Antibody Fv variants against a bacterial methyltransferase

A protein surface that mixes acidic and basic side chains with histidines and small nonpolar patches poses a chemical problem: a binder must make up for the water it displaces from polar groups while also fitting the shape. The surface here belongs to a methyltransferase family protein from Pseudomonadota, and the binder is an antibody Fv. Every structure and effect described is predicted, and none rests on a binding measurement.

Target sequence: MAIPAASEWVRRWAHLVPRDGVVLDVACGSGRHVRWFAQRNHSVVALDRDAQALAALAELPTVRIVHADLEPDEDSAAWPFEAHQRFAAVVVTQYLHRPLFDDLTEALAPGGVLLYETFAQGHETLGRPSNPRFLLRSGELLEVARHAALRVVAFEDGFVAGPKPAFVQRLCAVRESGGDVRDRETGSYDGPTRYDLPGQSATIPV

Starting Fv: VH: QVQLQESGPGLVKPSQTLSLTCSFSGFSYNTPAIRIGWIRQPSGKGLEWLAHIFLVDKKYYNPSLKSRLTISKDTSKNQVSLKITSVTAADTAVYFCAHLGLNTDGFDYWGQGTLVTVSS VL: DIQMTQSTSSLSASVGDRVTITCRASQSIGIFLNWYQQKPGKAVKLLIYYASSLQSGVPSRFSGSGSGTDYTLTISSLQQEDFATYFCQQFYSRPFTFGQGTKLEIK

Binder residues are marked HC (heavy chain) or LC (light chain) and numbered sequentially along each chain. Unmarked residues are the target's. Each mutant is built on the current lead, initially the starting Fv, and compared with it.

HC V56S makes the modelled interaction stronger. In CDR-H2, the valine rests against target D102 and H147, whereas the serine hydrogen-bonds to D102. A hydroxyl probably suits that carboxylate better than methyl groups do. The pose also shifts, bringing HC Y29 against R146, HC L55 against H147 and HC L102 against A148, so the benefit may be spread more widely. This mutant becomes the current lead.

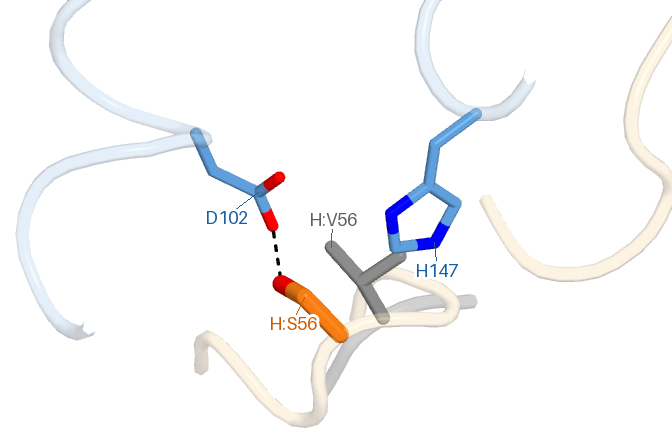
HC V56S with target D102 and H147, showing the old side chain in gray, the new one in orange and target residues in blue. These views use one predicted model apiece and draw its polar contacts as dashes; the text goes by what most predictions agree on, which may be fewer bonds.

HC D105N, in CDR-H3, ranks worse. The aspartate forms a salt bridge with target R86, though it also lies near the like-charged E106. Asparagine removes that repulsion but offers R86 only a hydrogen bond, and packing elsewhere rearranges. The ion pair appears to be worth more than the repulsion costs.

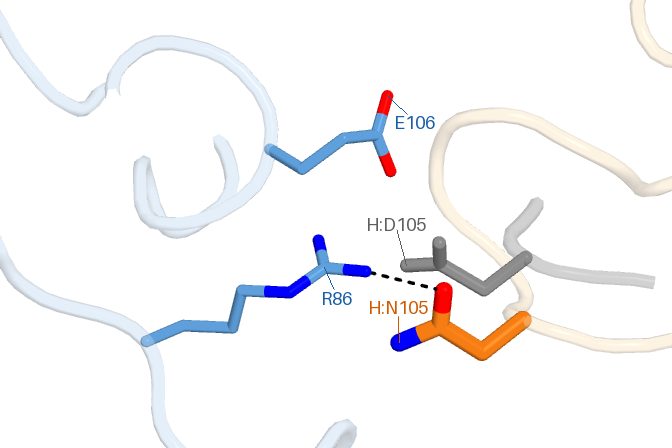
HC D105N with target R86 and E106.

With HC N103G, the ranking is essentially unchanged. This CDR-H3 asparagine only grazes target R175 and E176, and glycine keeps a faint contact with R175. The side chain seems to contribute little, and the replacement is not carried forward.

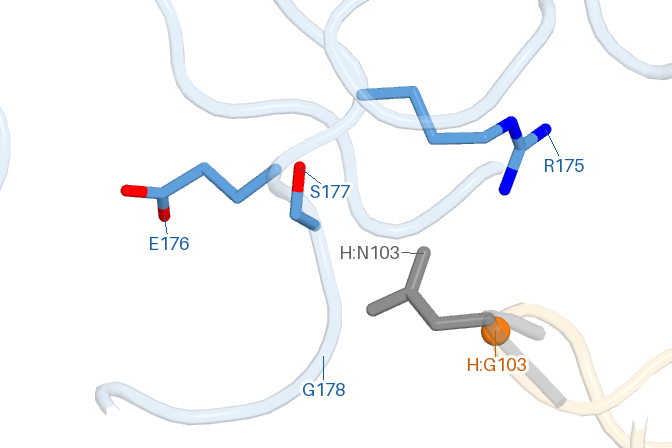
HC N103G beside target R175, E176, S177 and G178.

HC N103F is a poorer predicted binder. The ring lies against target G178, replacing the asparagine's light contacts with R175 and E176. That added packing does not explain the decline, although a bulky nonpolar group may be ill suited to this polar stretch.

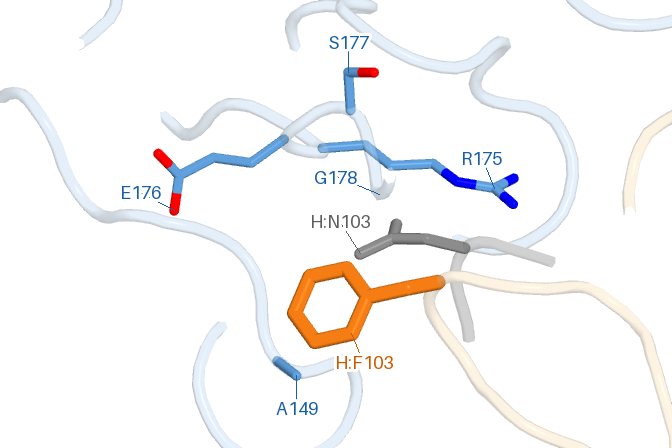
HC N103F with target A149 and R175 through G178.

The modelled interaction gets weaker with HC D105Y. Tyrosine leans on target A83 and R86 but gives up the salt bridge to R86. Among other changes, LC Y92 loses a hydrogen bond to H84. Both neutral replacements at HC 105 rank worse, which suggests that the negative charge is what matters there.

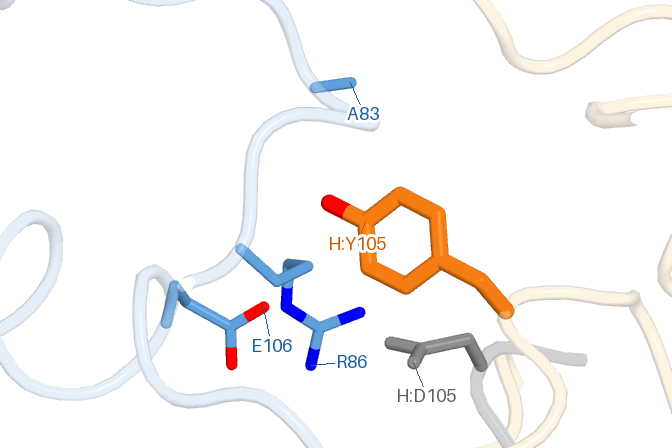
HC D105Y among target A83, R86 and E106.

HC K58N, in CDR-H2, ranks far worse. The lysine forms a salt bridge with target D103, which a shorter, uncharged asparagine cannot reproduce. Losing that pair is a plausible cause, but the mutant cannot be placed reliably on the target, so its contacts are unknown.

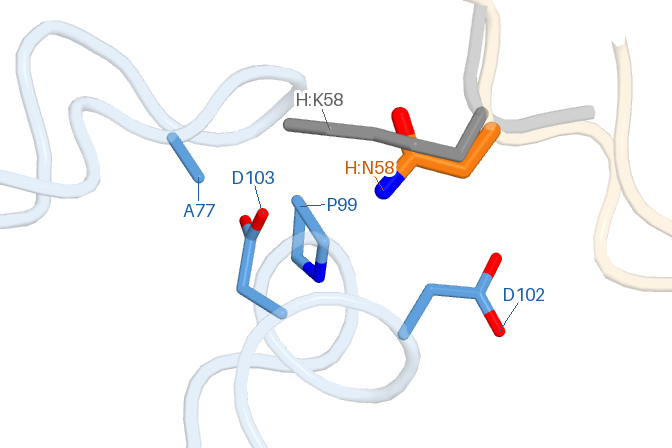
The site of HC K58N, with target A77, P99, D102 and D103.

LC Y92H, in CDR-L3, gives a much poorer predicted binder. The tyrosine packs against target H84 and hydrogen-bonds to it, including a link between the two backbones. The mutant's binding geometry is uncertain. Histidine's smaller, more polar ring may be unable to support the same arrangement.

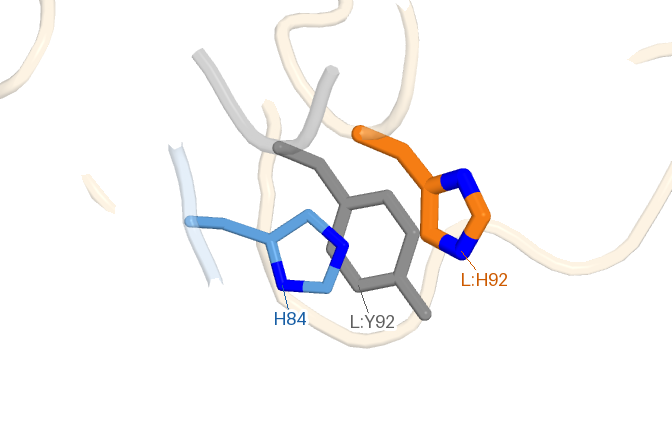
The site of LC Y92H, with target H84.

HC F54W weakens the modelled interaction. The CDR-H2 phenylalanine touches both target D102 and E106, while tryptophan keeps only E106, and HC L102 loses its contact with A149. The larger ring presumably fits less well, and it brings no charge to complement either carboxylate.

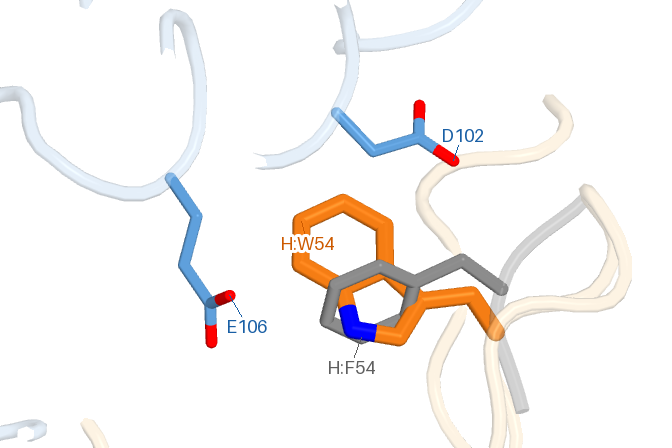
HC F54W with target D102 and E106.

The LC Y92T mutant ranks far worse. It yields no trustworthy pose to compare with the tyrosine's packing and hydrogen bonds at target H84. Threonine retains a hydroxyl and histidine an aromatic ring, yet neither substitutes, so the size and shape of the whole phenol probably matter.

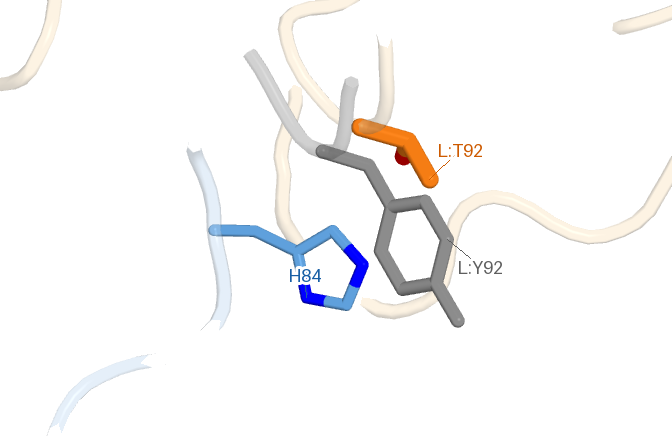
The site of LC Y92T, with target H84.

HC F54K is a better predicted binder. Where phenylalanine only rests against target D102 and E106, lysine forms salt bridges with both, still packs against D102 and hydrogen-bonds to the H147 backbone. Matching an acidic patch with a flexible cation is the likely benefit. Around it, HC N30 gains a hydrogen bond to the R146 backbone, HC Y60 gains one to E106, and HC A33 meets A148. The salt bridge from HC R35 to E106 drops out, as does packing by HC Y29 and HC L55. The current lead now carries HC V56S and HC F54K.

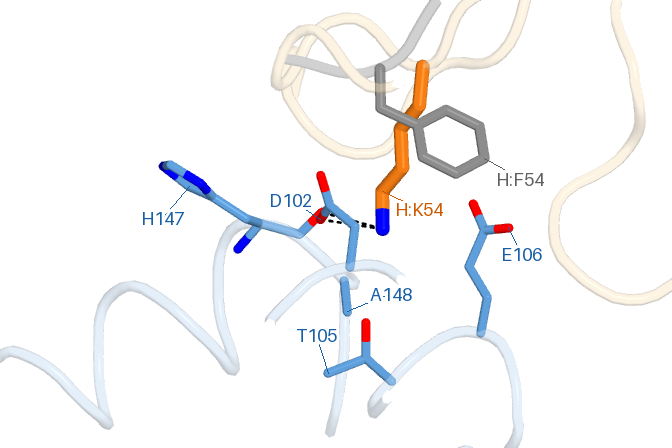
HC F54K with target D102, T105, E106, H147 and A148.

With LC R94W, in CDR-L3, the modelled interaction gets much weaker. The arginine only brushes target E82 and A83 in the current lead, and the mutant has no dependable pose, so these contacts do not account for the size of the effect. The arginine does pair with E106 in the starting Fv. Either the lost charge or the bulk of the indole could be responsible.

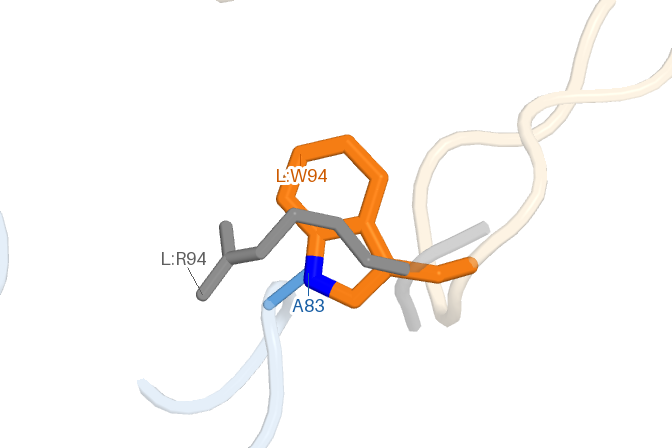
The site of LC R94W, with target A83.

LC S52Y ranks about the same as the current lead. Neither residue makes a lasting contact with the target from this CDR-L2 position. Hydrogen bonds appear elsewhere, from the HC N103 backbone to R175 and from LC Y50 to R86, without evident benefit, and the serine is kept.

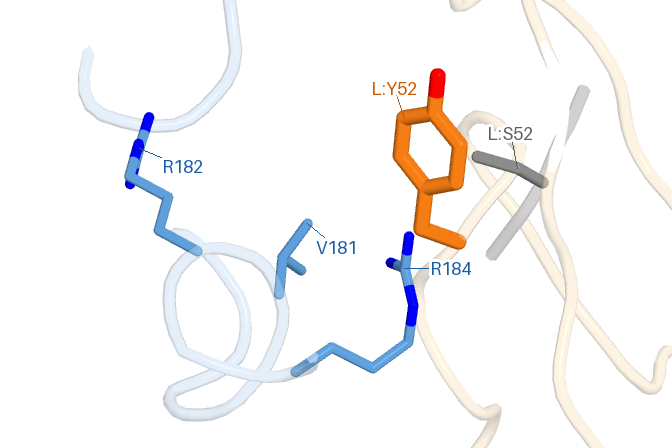
LC S52Y with target V181, R182 and R184.

HC L55A, in CDR-H2, ranks better. The leucine has no consistent target contact in the current lead, and alanine only skims target D102 and H147. However, the pose shifts and CDR-H1 settles differently. The backbones of HC N30 and HC T31 now hydrogen-bond to R146, replacing the earlier HC N30 bond, while HC P32 moves from H147 to A149 and HC A33 leaves A148. The gain is probably indirect, with the smaller side chain allowing this reseating. The replacement joins the current lead.

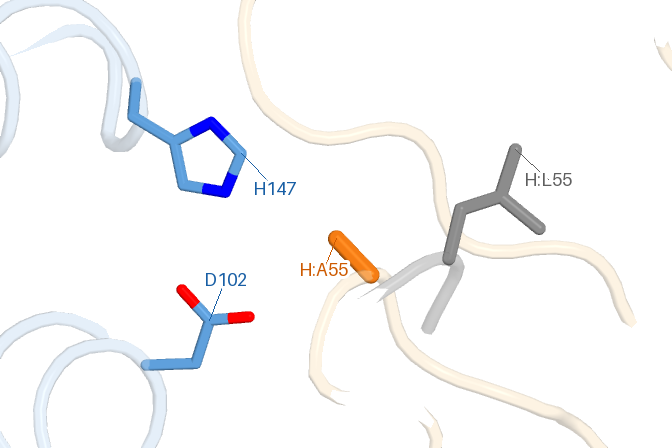
HC L55A near target D102 and H147, with the old binder laid onto the new pose.

Predicted binding holds about level with LC S53Y. The CDR-L2 serine makes no stable contact, while tyrosine reaches target G178. Touching this loop glycine seems to add little, and the replacement is not kept.

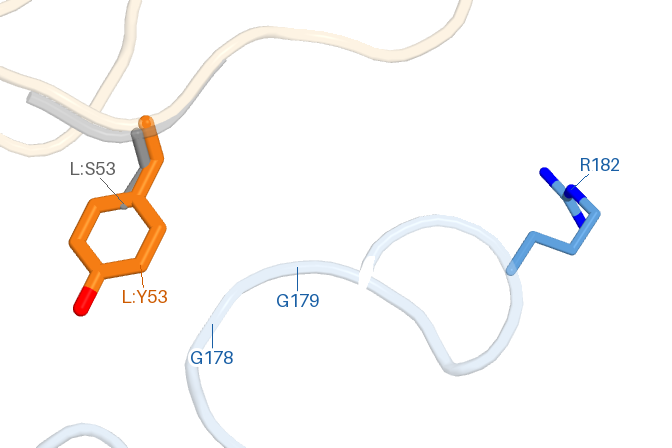
LC S53Y with target G178, G179 and R182.

HC R35Y, in CDR-H1, makes a poorer predicted binder. In the current lead, the arginine lies against target E106 and again forms a salt bridge with it. Tyrosine makes only glancing contact with D102 and E106. HC S56 also loses its packing against D102, although LC F96 gains contact with A83. The loss of a positive charge beside the acidic patch is the likely cost.

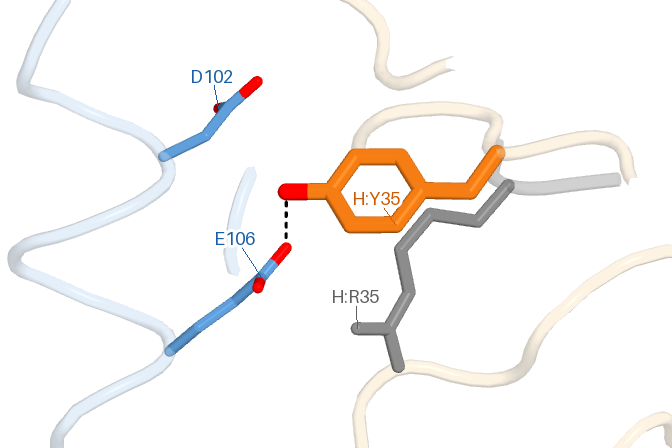
HC R35Y with target D102 and E106.

The best design overall combines HC F54K, HC L55A and HC V56S with an unchanged light chain, and it ranks far better than the starting Fv.

Final Fv: VH: QVQLQESGPGLVKPSQTLSLTCSFSGFSYNTPAIRIGWIRQPSGKGLEWLAHIKASDKKYYNPSLKSRLTISKDTSKNQVSLKITSVTAADTAVYFCAHLGLNTDGFDYWGQGTLVTVSS VL: DIQMTQSTSSLSASVGDRVTITCRASQSIGIFLNWYQQKPGKAVKLLIYYASSLQSGVPSRFSGSGSGTDYTLTISSLQQEDFATYFCQQFYSRPFTFGQGTKLEIK

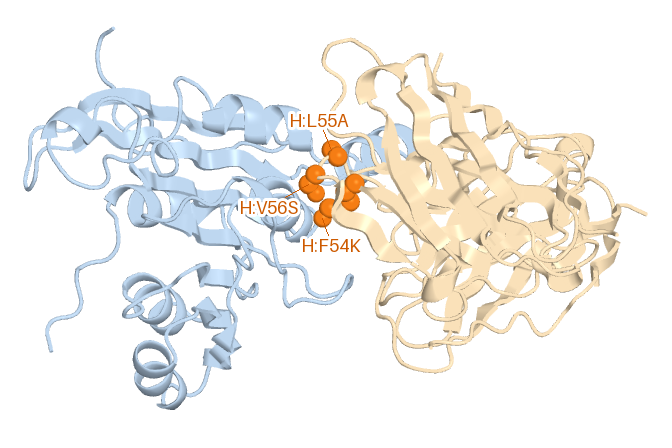
The final complex, with the target in pale blue, the binder in pale orange and the side chains that differ from the start as orange spheres.

The predictions favor positive and hydrogen-bonding side chains opposite the target's acidic helical patch of D102, D103 and E106. In the confidently modelled final interface, HC R35 pairs with E106, HC K54 with D103 and E106, and HC K58 with D103. The small, polar HC S56 sits against D102, now hydrogen-bonding through its backbone. Alanine is preferred to leucine at HC 55, in a pose where the CDR-H1 backbone bonds to R146 and H147.

Elsewhere, the predictions favor a negative charge at HC 105, which pairs with target R86 and R175, and tyrosine at LC 92 against H84. LC F32, LC Y50 and HC L102 add surrounding contacts, though no replacement tests them. Arginine is best kept at LC 94, for reasons that remain unclear.

The changes to avoid, by these predictions, are neutral replacements of the salt-bridging residues, smaller side chains at LC 92, tryptophan at HC 54 or LC 94, and phenylalanine at HC 103. Tyrosine at LC 52 or LC 53 is tolerated but brings no predicted gain. On this surface, matching charge and leaving room for the loops to settle appear to count for more than adding aromatic bulk.